# Tuning a minibinder against a Halobellus DUF7344 protein

The target was a DUF7344 domain-containing protein from Halobellus, possibly just one domain of it.

Target sequence: MADDQEGQSKSGETADADETPWLADDQFYRALASTRRRRLLSFVIEHSDSTVDELATVLAGWETTETGAMATVGDHDRIALELVHSHLPLLEDLGLVEYDADTGVVRAEDVDAAVEDLITRSIEAEQPSQS

Starting minibinder: MSFAEKFRELQKAMEEGDVEKVKELLSRLSDPEVAVAALLFAEYFDPSENPELERVFREAFKKYLRELQ

The two are predicted to dock like this:
């Protein structure tokens, strides 16, 4: 007998309630628990379209400025690989960015202003206080 | 006092495992500041080392997310 119980209401996951009752929130929380991913999102939100190459350059600059070192081609290339293989797929799975592997273009999804404010505040919190 | 200075005090309490102090410090922050603190905690601190702290920060972040609805 065919049964269309897919329409069963989206009740909470009972099997995971004791271990991970906030699994969806946890995925979002973990995605934003990275200084690099927060800076990546901040940049693509401020710019309509960005490329992996631009993101790698900007991130390399930010991270080396914090250490006082100069960014190298190796730094750029490592970050670009990590963007393609880790950061961008993670953010895309959560609906925060769109990434077109054919063109290399990255753009932010419609990000709530409160989330954008959160990202901005987190970046400011990591900067030295200066007048 | 800047958020960075507030977070440094919070970070010390986290490293000492002082859950009551963490809760006190979080109560003095605005909702967005609490959400930022939760993100920084998850990045810098291994949540498996103090499950009670992990619960505190995760609940605080979850409260903030509910305001986005």
């Amino acid at each position: 007998m065919a049964d269309d119980q897919e329409g069963q209401s989206k009740s909470g996951e009972t099997a995971d309630a004791d271990e991970t009752p906030w699994l969806a929130d946890d995925q979002f929380y973990r995605a934003l628990a990275s200084t690099r991913r927060r800076r990546l999102l901040s940049f693509v939100i401020e710019h309509s379209d960005s490329t992996v190459d631009e993101l790698a350059t900007v991130l390399a600059g930010w991270e080396t400025t914090e250490t006082g070192a100069m960014a190298t081609v190796g730094d750029h290339d490592r970050i670009a690989l990590e963007l393609v293989h880790s950061h961008l797929p993670l953010l895309e799975d959560l609906g925060l960015v769109e990434y077109d592997a054919d063109t290399g273009v990255v753009r932010a999804e419609d990000v709530d202003a409160a989330v954008e404010d959160l990202i901005t505040r987190s970046i400011e919190a990591e900067q030295p206080s200066q007048s | 006092m800047s958020f960075a200075e507030k977070f440094r005090e919070l970070q010390k309490a986290m490293e000492e495992g002082d859950v009551e102090k963490v809760k006190e410090l979080l109560s003095r922050l605005s909702d967005p500041e609490v959400a930022v603190a939760a993100l920084l905690f998850a990045e810098y601190f291994d949540p498996s080392e103090n499950p009670e702290l992990e619960r505190v920060f995760r609940e605080a972040f979850k409260k903030y997310l509910r305001e986005l609805q």

All structures here were computer models, and all binding outcomes were predicted from them rather than measured.

## Helix 4 and the surface around target Ala125

The first candidate was Lys62Phe + Leu68Ser, both in the binder's helix 4. Lys62 had only grazed target Asp25, while Leu68 rested against target Ala114. The model said the pair strengthened the interface, and it became the running best. Phe62 lay across target Leu23, Ala24, Asp25 and Tyr29, while Ser68 hardly reached Ala114. A ring covering hydrophobic surface plausibly outweighed the lost leucine contact, though neither mutation was tested alone.

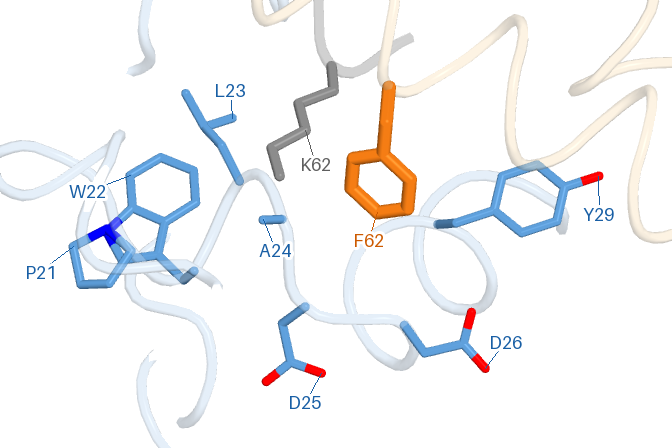
Lys62Phe near target Leu23, Asp25 and Tyr29, with the old side chain in gray, the new one in orange and target residues in blue. In every panel, a dashed line is a polar contact in that particular model; the description keeps to bonds found in a majority of the models.

Leu40Met changed a helix 3 residue that sat against target Ser122. Predicted affinity was essentially unaltered, and Leu40 stayed. The methionine touched target Ala125 instead, apparently trading one small contact for another.

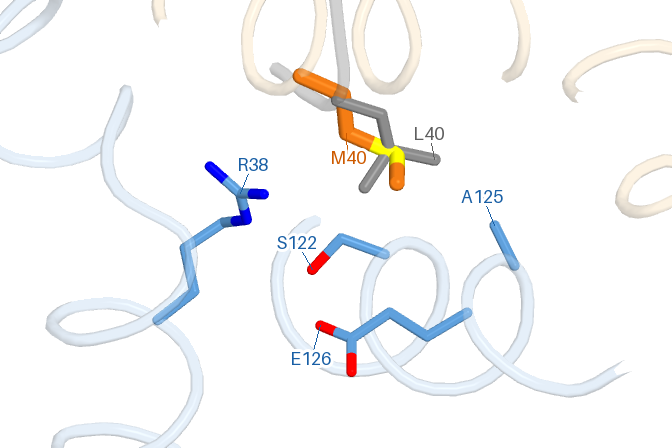
Leu40Met with target Ser122, Ala125 and Glu126.

Phe7Tyr added a hydroxyl to a helix 1 ring that brushed target Ala125. Compared with the running best, it ranked higher for predicted binding and was kept. Tyr7 made no consistent target contact, and contacts elsewhere were both gained and lost, so the structure offered no clear explanation.

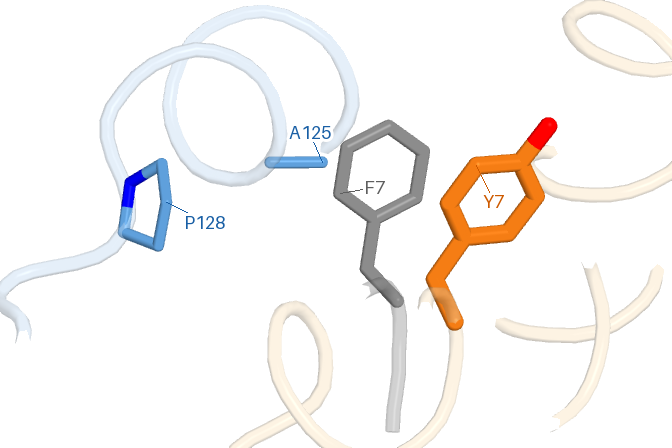
Phe7Tyr with target Ala125 and Pro128.

## Beside target Arg121

In Lys21Arg + Pro32Glu, the helix 2 lysine had no lasting target contact, and the helix 3 proline leaned on target Arg121. If these mutations were made, the model suggested, binding would probably be untouched, so neither was kept. Binder Arg21 stayed off the target, while Glu32 formed a salt bridge with Arg121. Exposed ion pairs often earn little, because both charges already interact well with water.

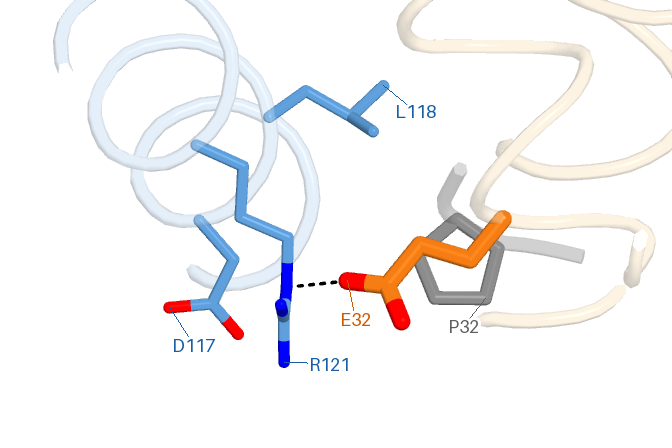
Pro32Glu with target Asp117, Leu118 and Arg121.

Pro32Glu then appeared alone, again replacing the proline against target Arg121. The model left the interface about as strong as before, and the running best stood. The salt bridge returned, but the glutamate also sat near target Asp117, whose like charge may have offset some benefit.

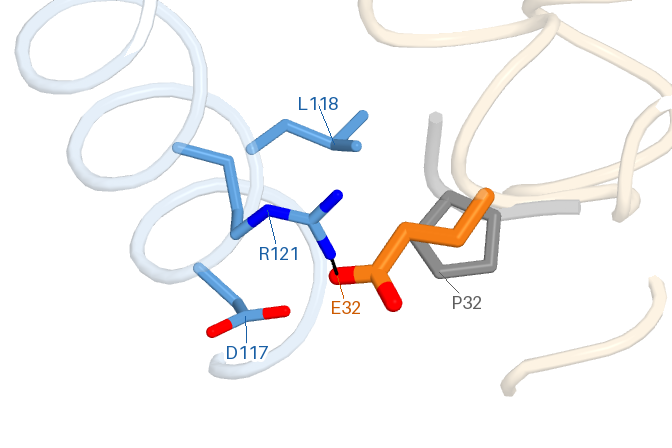
Pro32Glu as a single mutation, with target Asp117 and Arg121.

## Helix 3, the loop and the surface around target Arg30

Leu40Met + Glu54Asp altered two marginal contacts: in the running best, Leu40 just reached target Arg38, and Glu54 in helix 4 skimmed target Tyr29. Predicted affinity improved, and both mutations were carried forward. Met40 spread over target Ser122, Ala125 and Glu126, and Asp54 formed a salt bridge with target Arg30. Leu40Met alone had been neutral, which hints that the shorter acid mattered, but that test predated Tyr7.

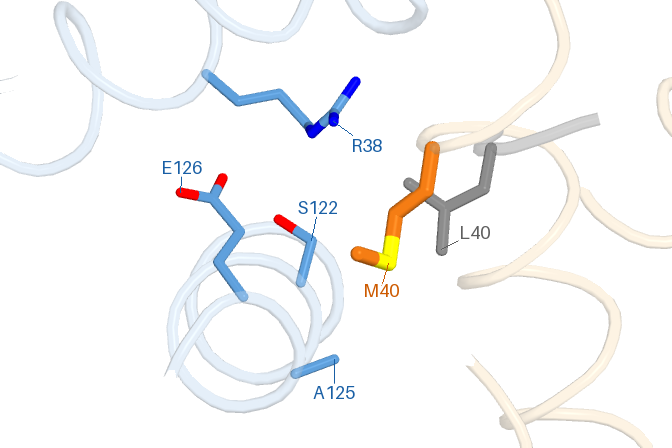
Leu40Met with target Arg38, Ser122, Ala125 and Glu126.

Ala42Gly + Asn50His fell in the loop between helices 3 and 4. Ala42 lightly touched target Tyr29 and Ala33, and Asn50 had no regular partner on the target. This variant ranked above the running best for predicted binding and replaced it. Neither new residue added a contact, but binder Glu43 now met target Ala33, Pro47 met target Arg30, and Tyr7 met target Ala125. Glycine's backbone freedom may have helped the loop settle, although the histidine could also have contributed.

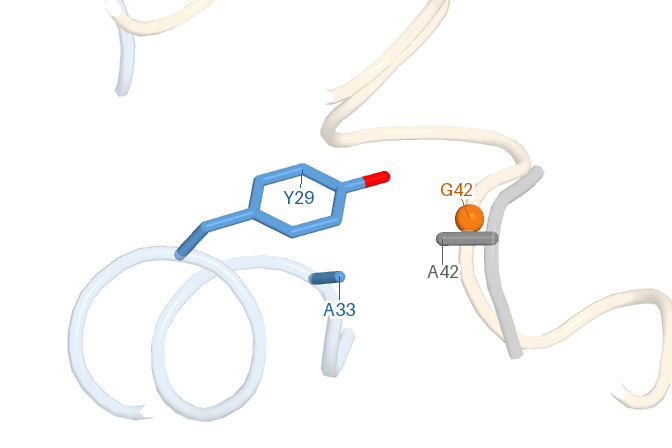
Ala42Gly with target Tyr29 and Ala33.

Glu20Arg + Arg58Met paired a helix 2 position away from the target with a helix 4 arginine that formed a salt bridge to target Asp26, lay against Tyr29 and sat near the like-charged Arg30. With both changes, binding was expected to stay about the same, and they were dropped. Binder Arg20 found no partner, while Met58 contacted Asp26 and Tyr29. Losing an attraction and a repulsion together may have roughly balanced out.

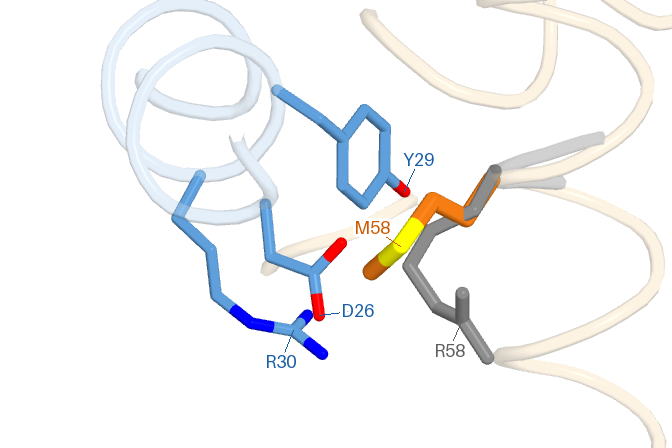
Arg58Met with target Asp26, Tyr29 and Arg30.

Met40Gln + His50Gly replaced the methionine covering target Ser122, Ala125 and Glu126, along with a loop histidine that made no stable target contact. The model said this weakened the interface, so the running best stayed. Gln40 hydrogen-bonded to the Ser122 backbone but gave up the broader packing, and Gly50 remained off the target. The polar amide may have been a poor substitute for methionine, or the extra glycine may have loosened the loop.

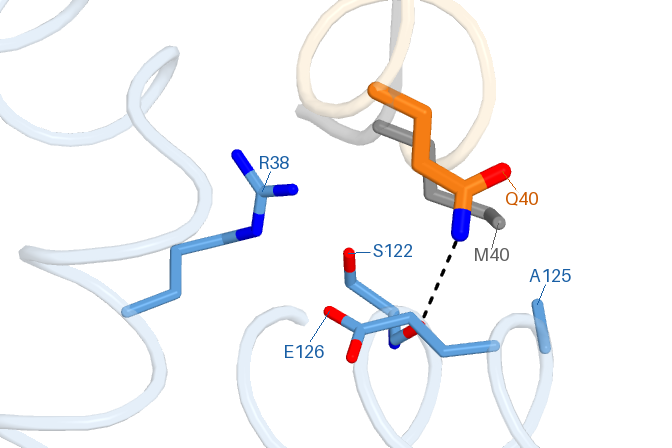
Met40Gln with target Ser122, Ala125 and Glu126.

Pro32Glu + Val56Leu combined the proline, now only grazing target Arg121, with a helix 4 valine that did not engage the target. Predicted affinity was little changed, and neither mutation was adopted. Glu32 again paired with Arg121 close to target Asp117, while Leu56 added no contact. Once more, that salt bridge brought no evident benefit.

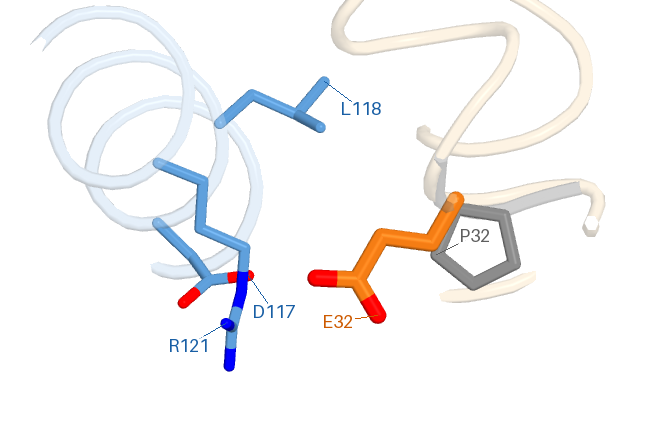
Pro32Glu with target Asp117, Leu118 and Arg121.

## The loop and helix 4, from target Trp22 to Thr35

Gly42Lys + Glu43Asn changed neighbouring loop residues. Gly42 skirted target Tyr29 and Ala33, while Glu43 lay against target Ala33 and Ser34 and hydrogen-bonded to the Thr35 backbone. The variant ranked far below the running best for predicted binding and was discarded. Lys42 pressed against Tyr29, Ala33 and the positively charged target Arg30, which lost its contacts with binder Pro47 and Asp54. Asn43 bonded to the Ala33 backbone instead of Thr35. Crowding, charge repulsion and the lost glutamate were all plausible causes.

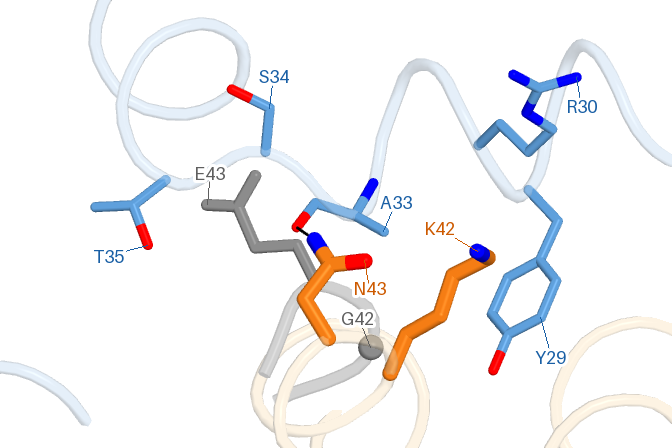
Gly42Lys + Glu43Asn with target Tyr29, Arg30, Ala33, Ser34 and Thr35.

Asp54His + Phe62Met replaced the acid paired with target Arg30 and the ring resting on target Leu23 and Tyr29. Were these made, the model indicated, binding would probably be severely compromised, so they were not kept. His54 hydrogen-bonded to target Asp26 and touched Tyr29 and Arg30, but the salt bridge was gone. Met62 contacted only target Asp25, and binder Leu65 lost target Trp22 and Leu23. Either the missing charge or the thinner hydrophobic cover could explain the drop.

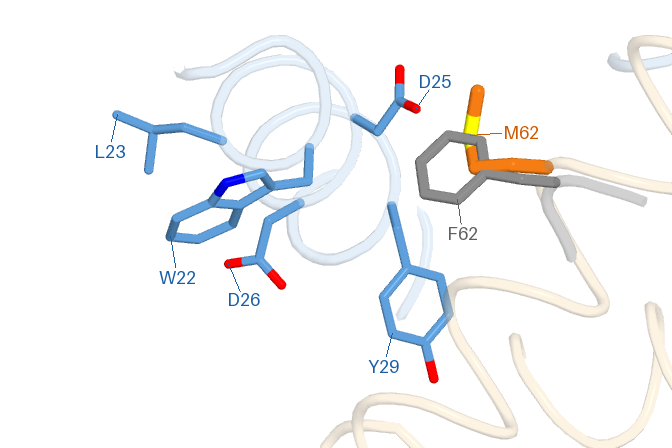
Phe62Met with target Trp22, Leu23, Asp25 and Tyr29.

Glu43Tyr + Gln69Tyr exchanged two hydrogen-bonding residues: Glu43 bonded to the backbone of target Thr35, and the C-terminal Gln69 to target Asp112. The model said the interface became much weaker, and the running best held. The tyrosines lay against those same partners without the hydrogen bonds, and position 43 lost target Ala33 and Ser34. Bulk apparently could not replace well-placed polar groups at one or both sites.

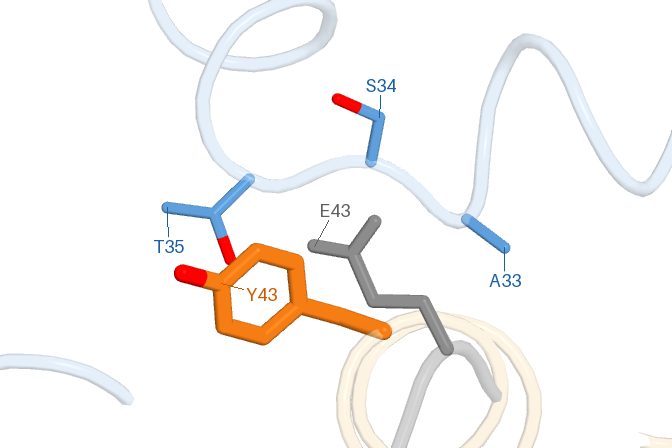
Glu43Tyr with target Ala33, Ser34 and Thr35.

Pro47Ala + Leu65Met involved the loop proline on target Arg30 and a helix 4 leucine nestled among target Trp22, Leu23, Ala114 and Val115. Predicted affinity fell sharply, and the pair was set aside. Ala47 scarcely reached Arg30, and Met65 lost Trp22 while keeping the other partners. Removing proline may have relaxed the loop, and flexible methionine may have fitted less snugly than branched leucine.

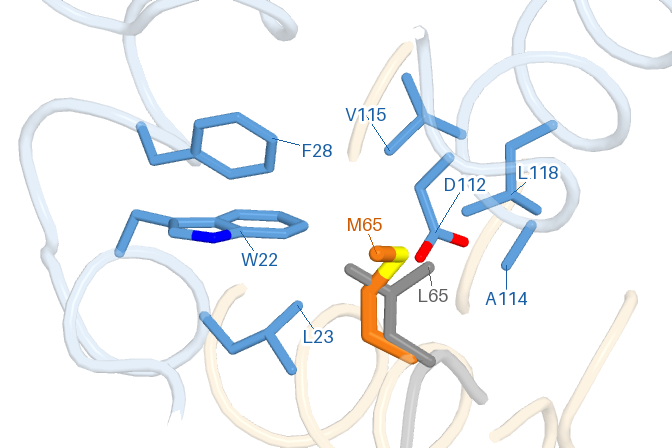
Leu65Met with target Trp22, Leu23, Ala114 and Val115.

## Helix 4 and target Tyr29

Val56Leu was tested alone, at a position with no persistent target contact. It ranked level with the running best for predicted binding, and valine stayed. Leu56 did not engage the target either, consistent with a conservative swap outside the interface.

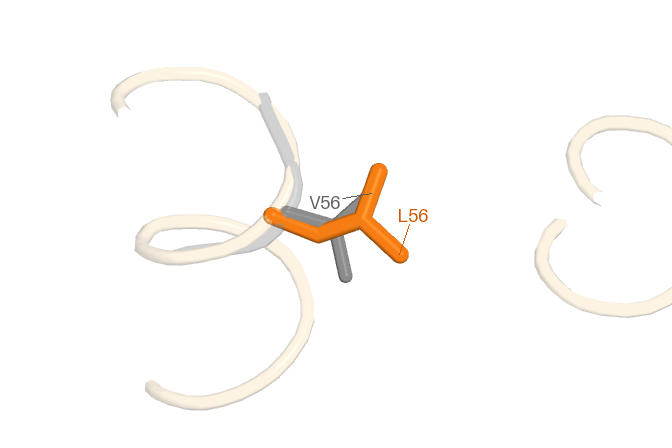
Val56Leu, with no target residue close enough to be drawn.

In Ala4Val + Phe61Pro, the helix 1 alanine brushed target Gln127, while Phe61 sat among target Phe28, Tyr29, Leu32 and Leu118. If made, these mutations would probably cost a great deal of binding, according to the model, and both were left out. Val4 picked up target Pro128, but Pro61 only grazed Tyr29 and Leu118. The proline was the likelier cause, since it removed a ring from a hydrophobic cluster and tends to disrupt helices.

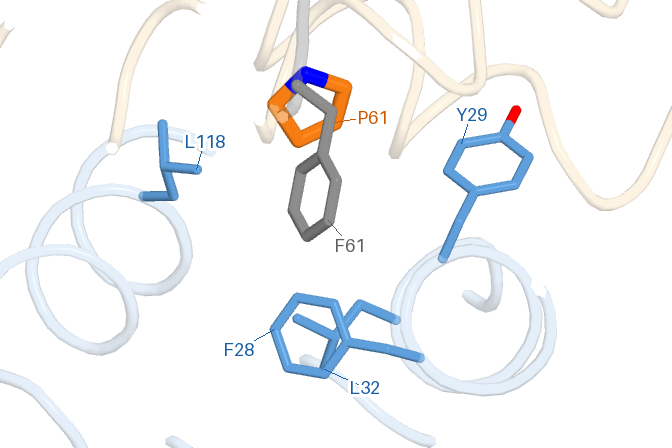
Phe61Pro with target Phe28, Tyr29, Leu32 and Leu118.

Phe57Tyr + Phe62Tyr added hydroxyls to two helix 4 rings, one skimming target Tyr29 and the other lying on target Leu23 and Tyr29. The model said the interface weakened, and the running best remained. Tyr57 stayed peripheral. Tyr62 hydrogen-bonded to the backbone of target Asp25 and Tyr29 but left Leu23, and binder Leu65 lost target Trp22 and Leu23, as it had alongside Met62. The new bonds seemingly did not repay the lost hydrophobic packing.

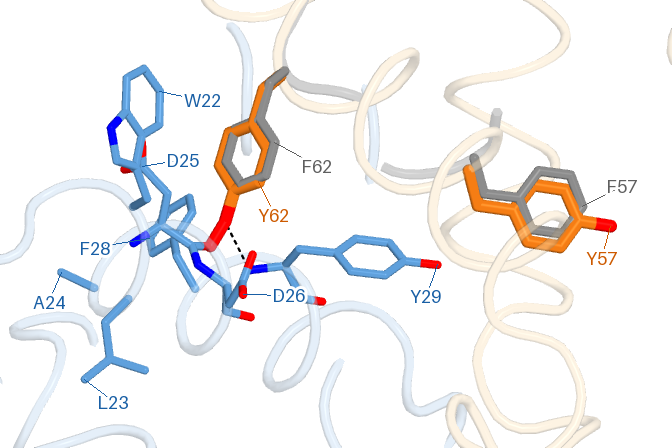
Phe57Tyr + Phe62Tyr with target Trp22, Leu23, Asp25 and Tyr29.

## What this target wants

The overall best design carried Phe7Tyr + Leu40Met + Ala42Gly + Asn50His + Glu54Asp + Lys62Phe + Leu68Ser. Its predicted binding was far better than the starting design's, and its interface was modelled with confidence.

Final sequence: MSFAEKYRELQKAMEEGDVEKVKELLSRLSDPEVAVAALMFGEYFDPSEHPELDRVFREAFFKYLRESQ

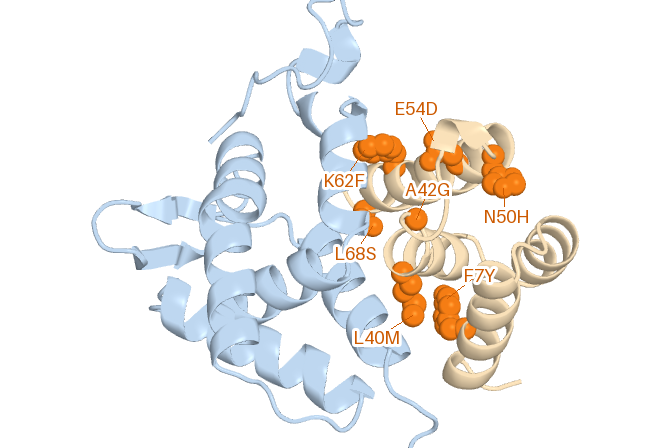
The whole final complex, with the target in pale blue, the binder in pale orange and side chains that differ from the start as orange spheres.

The predictions favored a hydrophobic face on helix 4: phenylalanine at 61 against target Phe28, Tyr29, Leu32 and Leu118, phenylalanine at 62 over Leu23 and Tyr29, and leucine at 65 beside Trp22. Binder Ala35, Ala38, Leu39 and Tyr64 completed this core but were never varied. At its edge, the favored design had Met40 and Tyr7 by target Ala125.

Around target Arg30 and Thr35, the predictions favored tiny Gly42, hydrogen-bonding Glu43, rigid Pro47 and acidic Asp54, with Gln69 bonding to target Asp112 at the binder's tip. Most of these preferences came from paired mutations, so individual contributions remained uncertain.

The models argued against positive charge at 42, proline within helix 4, tyrosine in place of the hydrogen-bonding residues at 43 and 69, and trading packing at 40 or 62 for polar bonds. An added salt bridge to target Arg121 brought no predicted gain.